# Nanobody substitutions against a HicB family antitoxin

The target is a type II toxin-antitoxin system HicB family antitoxin from Alphaproteobacteria.

Target sequence: MSRYVALIDGKAGAYGVVFPGLPGCTAMGTTMDEALANAAEALRDWAEATEESGTKIPAPRPLELLRRDAEVKRALAEGASLATVPLVRETGKPVKANLSIDSGVLAAMDEEARRRNLTRSAFVEMLARTMLTRVA

Starting nanobody (VHH), numbered sequentially along the chain: QVQLQESGGGLVQAGGSLRLSCAASGYTDSIFAMGWYRQAPGKEREFVAAIDNRGKTYYADSVKGRFTISRDNAKNTVYLQMNSLKPEDTAVYYCAARGYYSPSAQYWGQGTQVTVSS

A model of the two together, with the target as the first chain:
């Protein structure tokens, strides 16, 4: 799974995210978590649009090379932070998976899913997307 | 180089409405998002609203449901419709823009005063 380095900056109420080397791939959010979630969506959309235009998406650049980039250095000096964001490609093809989960945990998951008007599967997928993005 | 020009500020009664405009000119191809910040006397500048190049909108909690940001791409102009105004909305409102390579606002207007009388 490819992970792309992003720059994030801001304060509570207004965070922005850009991906060095991916022109036009940007996101915002009012919290850090929201901005990174929106950044994952933006990255997915950017990659799809780039491929639809016939252009190969660039491979992720190593962090050490990015730290030498003048624009990245400027952003870091101005208080930006680095994050990594996975490119998760949606195929649109759901598959069945069998899981063994502690019964108490599963009950709590189902209750939270119901509160959000989500099926168990949709809730699990939402959790996975959140954790894959936020681990950066 | 991007220049931002605000308009539409003024004096309005509490409960009233006002519409701000911000026109961008110059090298506008580099702009990914435009929006509004505000600064009241004695306070730090704070985020109000923004709209990005995908059309997604963002609002500070203090203005959600009352303010609406929109964009006219043909004119590189964003609008801030401010409804149900309160005295605490009194501030200088700045248009701001972010480029593709910066996670923070890079370009700023000179500001327009909004004053909400009680």
């Amino acid at each position: 799974m490819s992970r792309y380095v992003a720059l994030i900056d801001g304060k509570a109420g207004a965070y922005g995210v850009v991906f060095p080397g991916l022109p036009g791939c940007t996101a915002m959010g009012t919290t850090m978590d929201e901005a990174l979630a929106n950044a994952a969506e933006a990255l997915r959309d950017w990659a799809e649009a780039t491929e639809e235009s016939g252009t190969k998406i660039p491979a992720p650049r190593p962090l050490e090379l990015l730290r030498r980039d003048a624009e990245v250095k400027r952003a870091l000096a101005e208080g930006a932070s680095l994050a990594t964001v996975p490119l998760v490609r949606e195929t649109g093809k759901p598959v069945k998976a069998n899981l063994s989960i502690d019964s108490g945990v599963l009950a709590a998951m189902d209750e939270e899913a119901r509160r959000r008007n989500l099926t168990r599967s949709a809730f699990v997928e939402m959790l996975a997307r959140t954790m894959l993005t936020r681990v950066a | 180089q991007v220049q931002l020009q605000e308009s539409g500020g003024g004096l309005v009664q509490a409960g009233g409405s006002l519409r701000l405009s911000c026109a961008a000119s110059g090298y506008t191809d580099s702009i990914f998002a435009m929006g509004w910040y505000r600064q009241a006397p004695g306070k730090e500048r704070e985020f109000v609203a923004a709209i990005d190049n995908r059309g997604k909108t963002y609002y500070a909690d203090s203005v959600k449901g009352r303010f609406t940001i929109s964009r006219d791409n043909a004119k590189n102009t964003v609008y801030l419709q401010m409804n149900s105004l309160k005295p605490e909305d009194t501030a200088v409102y700045y248009c701001a823009a972010r480029g593709y390579y910066s996670p923070s606002a890079q370009y700023w207007g000179q500001g327009t005063q909004v004053t909400v009388s009680s």

All structures and binding outcomes described here are computed predictions, not measurements.

## p.Tyr58Arg/p.Tyr100Arg

If p.Tyr58Arg/p.Tyr100Arg is applied to the binder, predicted binding drops sharply. In the starting design, Tyr58 in CDR2 rests against target Met28 and Gly29, while Tyr100 in CDR3 grazes target Val18 and Gly24. The mutant cannot be placed reliably on the target. Charged side chains may suit these nonpolar surfaces poorly, but neither substitution is tested alone.

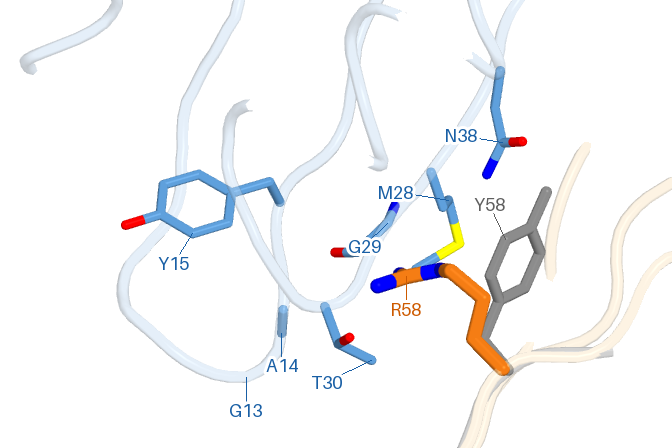
p.Tyr58Arg is overlaid on the earlier pose near target Met28 and Gly29, with the old side chain gray, the new one orange and target residues blue. Each close-up shows one of several predicted models, with close polar atoms joined by dashes; the text goes by what most predictions agree on, which may be fewer bonds.

## p.Arg98Trp

Consider p.Arg98Trp, which greatly improves predicted binding. Arg98 in CDR3 hydrogen-bonds to the backbone of target Ala27, whereas Trp98 lies against Met28 on the same strand. Binder Phe32, Ala33 and Tyr58 also gain contacts with target Val18, Met28 and Thr30, respectively. Covering methionine with a broad aromatic ring probably outweighs the lost hydrogen bond. This mutant becomes the current lead.

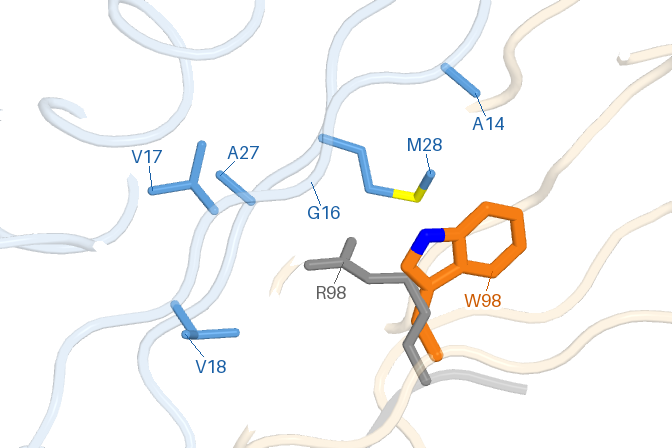
p.Arg98Trp is shown with target Val18, Ala27 and Met28.

## p.Gln106Ser

The predicted outcome of p.Gln106Ser for engagement of the target is essentially no change. Neither glutamine nor serine at this CDR3 position makes a persistent target contact, which likely explains the indifference. The substitution is not kept.

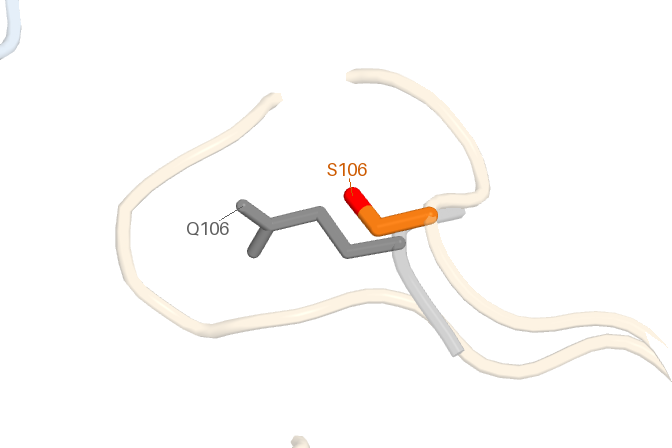
p.Gln106Ser is shown with no target residue near enough to draw.

## p.Asp29Ser/p.Tyr101Ser

If p.Asp29Ser/p.Tyr101Ser is applied to the current lead, binding is expected to stay flat. Position 29 in CDR1 has no lasting target contact in either form. Binder Tyr101 leans on Glu71 in a target helix, while Ser101 only brushes target Glu71 and Val18, so the ring appears dispensable. The current lead stands.

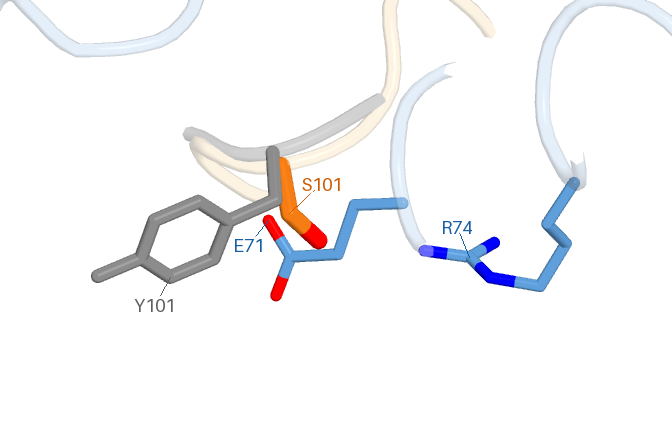
p.Tyr101Ser is shown with target Glu71 and Arg74.

## p.Asn53Pro

Consider p.Asn53Pro, which worsens predicted binding and is dropped. Both residues at this CDR2 position merely skim target Thr26, so the contacts do not explain the loss. Proline may constrain the loop carrying binder Arg54, which forms salt bridges with target Glu41 and Asp45.

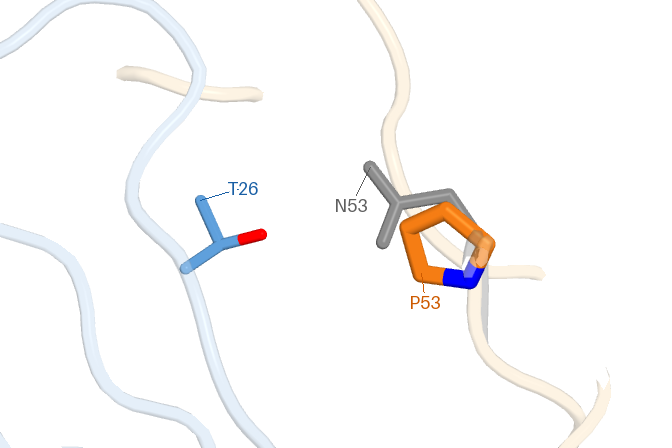
p.Asn53Pro is shown beside target Thr26.

## p.Ser102Trp/p.Pro103Tyr

The predicted outcome of p.Ser102Trp/p.Pro103Tyr is a large loss of binding. In the current lead, Pro103 in CDR3 nestles against target strand residues Leu7, Ile8, Asp9 and Gly16, and shares a backbone hydrogen bond with Gly16. Tyr103 reaches target Ala75 but gives up Ile8 and Gly16, including that bond. Binder Trp102 loses the serine's faint contact with target Val18.

Elsewhere, binder Phe32 and Ala33 come away from target Met28, and the salt bridge from binder Arg54 to target Glu41 breaks. The two bulky rings may shift the binder as a whole. Neither is kept.

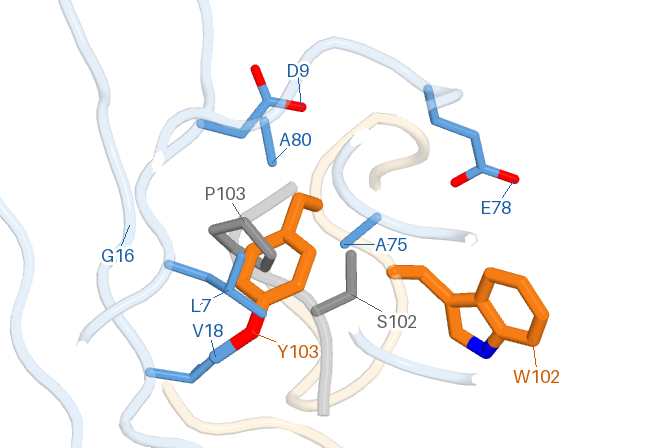
p.Ser102Trp/p.Pro103Tyr is shown with target Leu7, Asp9, Gly16, Val18 and Ala75.

## p.Tyr58Ser/p.Tyr101Trp/p.Pro103Leu

If p.Tyr58Ser/p.Tyr101Trp/p.Pro103Leu is applied, modelled binding falls far below that of the current lead. The replaced residues meet target Met28 through Thr30, Glu71, and the strands around Leu7 and Gly16, respectively. No dependable binding mode emerges for the mutant, perhaps because separate parts of the interface are disturbed at once.

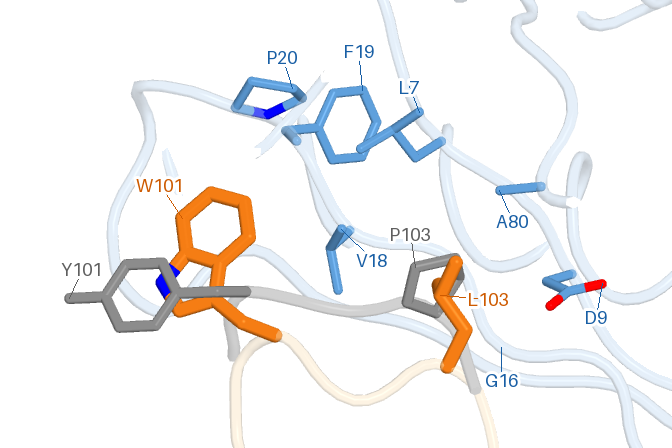
p.Tyr101Trp/p.Pro103Leu is shown with target Leu7, Asp9, Gly16 and Val18.

## p.Phe32Thr/p.Pro103Leu

Consider p.Phe32Thr/p.Pro103Leu, which greatly weakens predicted binding and is discarded. Phe32 in CDR1 covers target Val18, Thr26 and Met28, whereas the smaller Thr32 hardly reaches target Gly24 and Thr26. Binder Leu103 still lies on the target strands but lacks the backbone bond to Gly16. Binder Lys56 also stays against target Asn38 without its former hydrogen bond. Lost aromatic coverage and lost hydrogen bonds could both contribute.

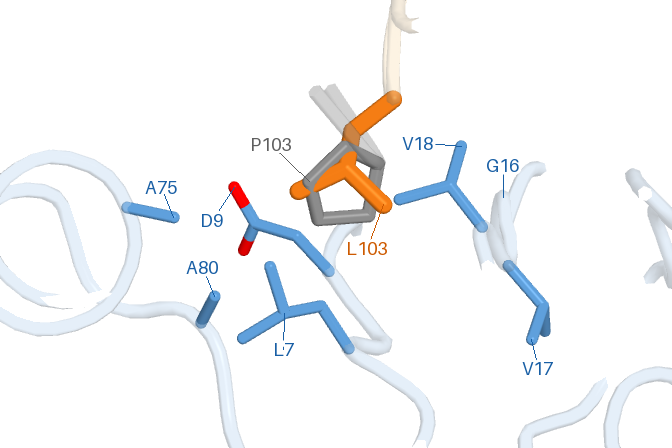
p.Pro103Leu is shown with target Leu7, Asp9, Gly16, Val17 and Val18.

## p.Tyr59Phe/p.Pro103Ile

The computed outcome of p.Tyr59Phe/p.Pro103Ile for target engagement is a large loss. Binder position 59 only grazes target Thr30 before and after. Binder Ile103 keeps target Leu7, Ile8 and Asp9 and adds Val18 and Ala80, but the Gly16 backbone bond disappears, and binder Ser104 leaves target Asp9. Although the substitutions are not separated, this suggests that loop shape matters more here than hydrophobic bulk. The current lead is unchanged.

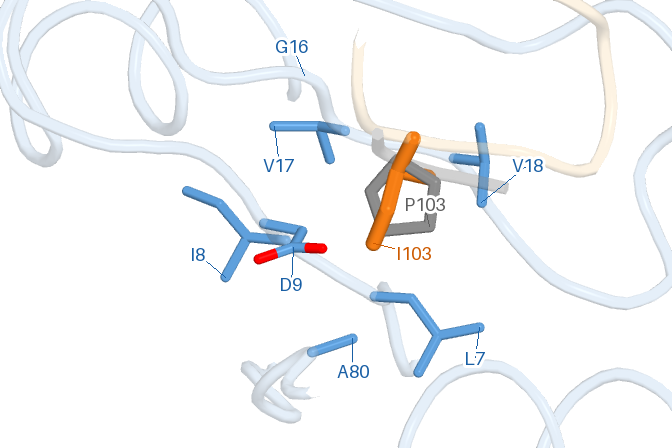
p.Pro103Ile is shown with target Leu7, Ile8, Asp9, Gly16 and Ala80.

## p.Phe32Ile/p.Lys56Val/p.Gly99Leu

If p.Phe32Ile/p.Lys56Val/p.Gly99Leu is applied, binding is predicted to go down steeply. The binder loses the ring over target Val18, Thr26 and Met28, along with the amine that can bond to target Asn38, and gains bulk near Val18. The mutant's placement is too uncertain to show which change matters, and none is carried forward.

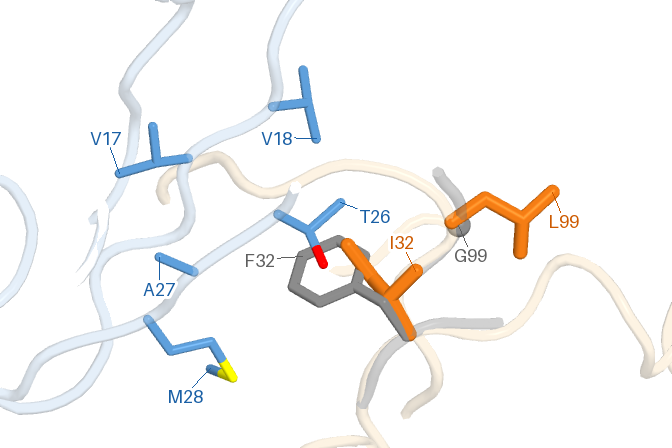
p.Phe32Ile/p.Gly99Leu is overlaid on the earlier pose near target Val18, Thr26 and Met28.

## p.Tyr58Val/p.Ser104Glu

Consider p.Tyr58Val/p.Ser104Glu, which makes predicted binding much worse than in the current lead. Binder Val58 retains the tyrosine's contacts with target Met28, Gly29 and Thr30. Binder Glu104 touches target Asp9 as serine does, but brings a negative charge that probably repels it. Binder Ala33 also loses target Met28, and the polar links from binder Arg54 and Lys56 to target Glu41 and Asn38 break. Either substitution may contribute.

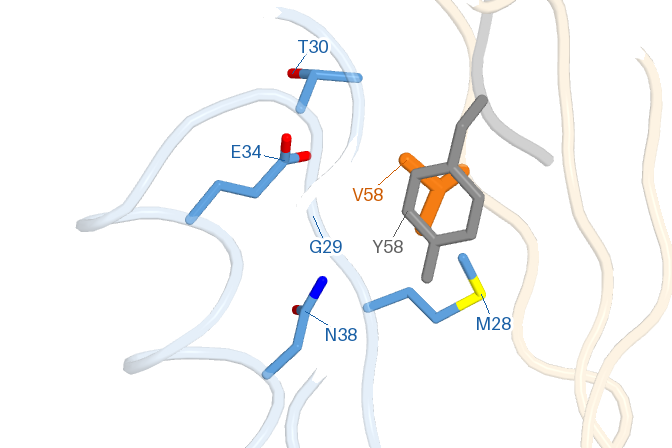
p.Tyr58Val is shown with target Met28, Gly29, Thr30 and Asn38.

## p.Lys56Asp/p.Tyr58Leu/p.Trp98Phe

The modelled outcome of p.Lys56Asp/p.Tyr58Leu/p.Trp98Phe is a severe loss of binding, and the mutant is set aside. It has no well-defined position on the target, so its contacts are unknown. Plausibly, the smaller Leu58 and Phe98 cover target Met28 less well, while Asp56 forfeits the bond to target Asn38 and faces an acidic helix.

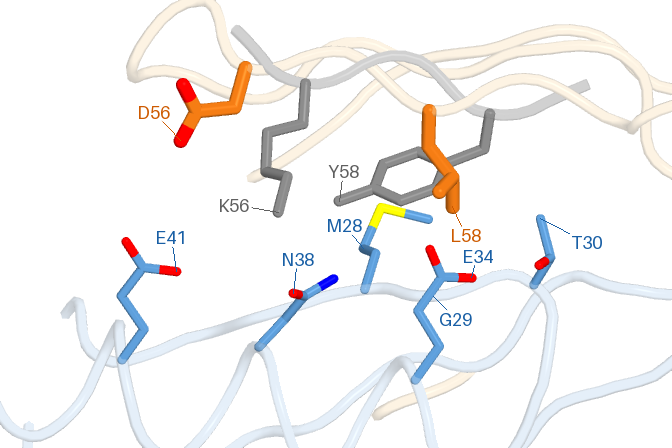
p.Lys56Asp/p.Tyr58Leu is shown with target Met28, Glu34, Asn38 and Glu41.

## p.Gly99Ile/p.Tyr101Ser

If p.Gly99Ile/p.Tyr101Ser is applied, predicted binding goes up, and the mutant becomes the current lead. Binder Ile99, like glycine, only skims target Val18, and Ser101 trades the tyrosine's packing against target Glu71 for glancing contact. The contacts therefore do not explain the gain. The earlier neutral mutant also carries p.Tyr101Ser, which hints that Ile99 helps, perhaps by stiffening CDR3, but it is not tested alone.

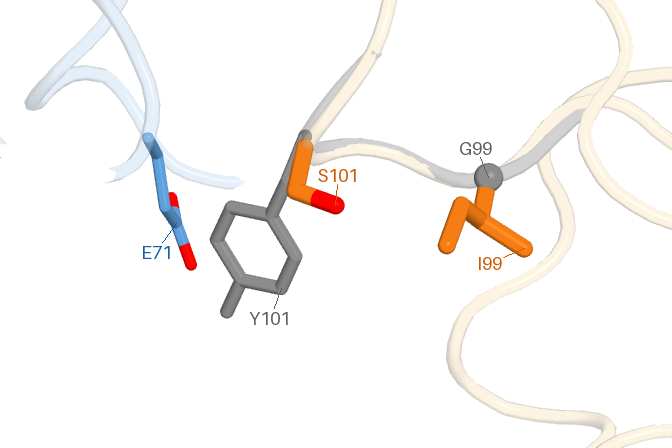
p.Gly99Ile/p.Tyr101Ser is shown with target Glu71.

## p.Tyr100Trp

Consider p.Tyr100Trp, which leaves predicted binding about where it is. In the current lead, Tyr100 rests on target Gly24 and Thr26, while Trp100 meets target Pro23 instead. The larger ring seems to exchange one surface for another of similar value, and it is not adopted.

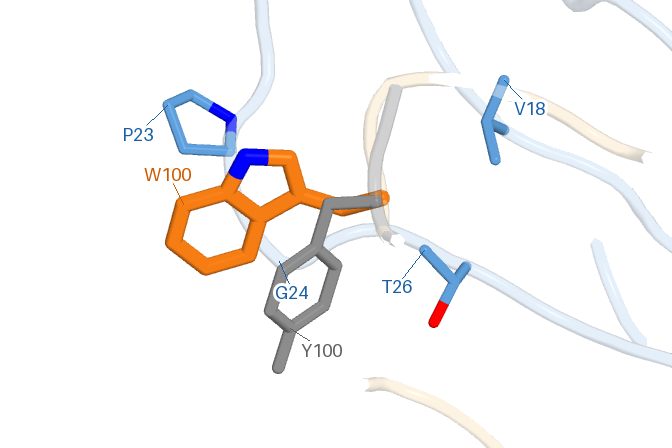
p.Tyr100Trp is shown with target Pro23, Gly24 and Thr26.

## p.Tyr58Thr/p.Ser101Pro/p.Ser102Gly

The expected outcome of p.Tyr58Thr/p.Ser101Pro/p.Ser102Gly for engagement of the target is a large loss. In the current lead, Tyr58 spans target Met28 through Thr30, while the serines lie lightly against target Val18 and either Glu71 or Glu78. The mutant yields no trustworthy pose. Removing the ring, altering the CDR3 backbone, or both could be responsible. The current lead remains.

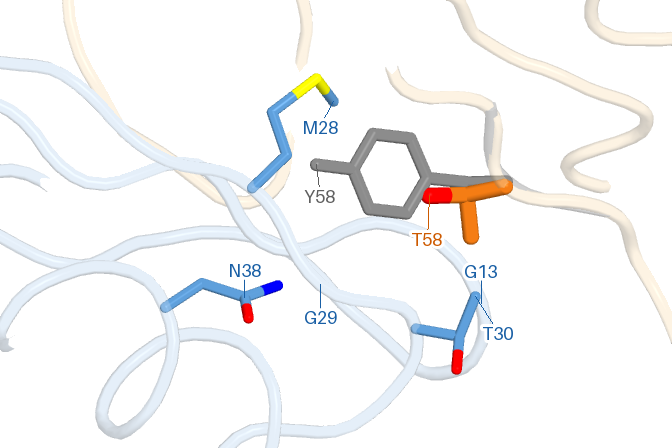
p.Tyr58Thr is overlaid on the earlier pose near target Met28, Gly29 and Thr30.

## p.Ala33Gly/p.Tyr100Met/p.Ala105Pro

If p.Ala33Gly/p.Tyr100Met/p.Ala105Pro is applied, binding is predicted to rise, and all three substitutions are kept. Binder Pro105 settles against Ala12 in a target loop, whereas Ala105 has no stable contact. Binder Gly33 retains only a trace of the contact with target Met28, and Met100 keeps target Gly24 but not Thr26.

Framework Tyr37 now also meets target Ala12. Binder Tyr58 gains contact with target Glu34 and a hydrogen bond to the backbone of target Met28, while binder Ala50 loses Met28. The binder may be seating more favorably, though no single substitution can take the credit.

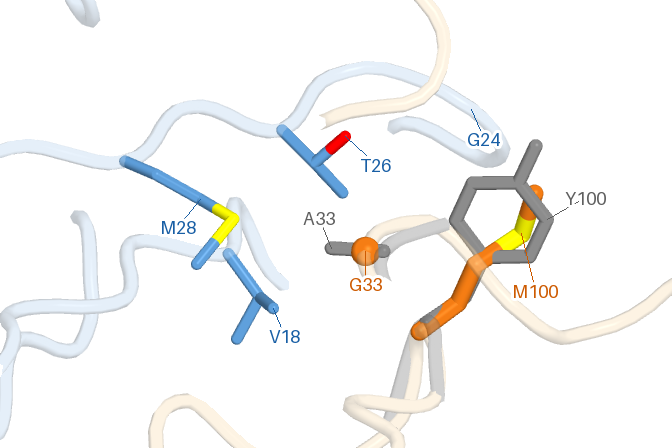
p.Ala33Gly/p.Tyr100Met is shown with target Gly24, Thr26 and Met28.

## The resulting design and what the predictions favor

The best design carries p.Ala33Gly/p.Arg98Trp/p.Gly99Ile/p.Tyr100Met/p.Tyr101Ser/p.Ala105Pro. It is predicted to bind far better than the starting nanobody, with a confidently modelled interface.

Final sequence: QVQLQESGGGLVQAGGSLRLSCAASGYTDSIFGMGWYRQAPGKEREFVAAIDNRGKTYYADSVKGRFTISRDNAKNTVYLQMNSLKPEDTAVYYCAAWIMSSPSPQYWGQGTQVTVSS

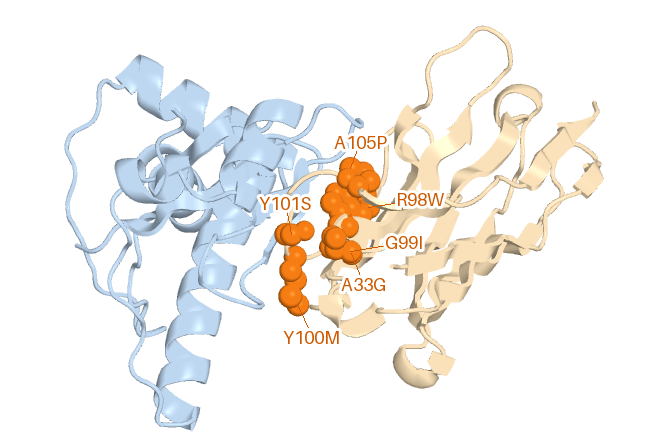
The whole complex is shown with the target pale blue, the binder pale orange and side chains that differ from the start as orange spheres.

The predictions favor aromatic residues around target Met28, supplied by binder Phe32, Tyr58 and Trp98. Only the benefit of Trp98 is isolated, but every mutant replacing Phe32 or Tyr58 fares far worse. The same holds for binder Pro103, which fits against target Leu7 through Asp9 and pairs its backbone with target Gly16.

Around this core, the favored design keeps basic binder residues facing the target's acidic helix, with Arg54 bridging to target Asp45 and Lys56 bonding to target Asn38. It places small, neutral Ser104 beside target Asp9, and Tyr37, Phe47 and Pro105 along the target loop from Ala12 to Ala14. Binder positions 29, 100, 101 and 106 tolerate some variation.

The predictions disfavor proline at binder position 53. On the less direct evidence of combined substitutions, they also argue against shrinking the core aromatics, enlarging positions 102 and 103, and placing acidic side chains at 56 or 104.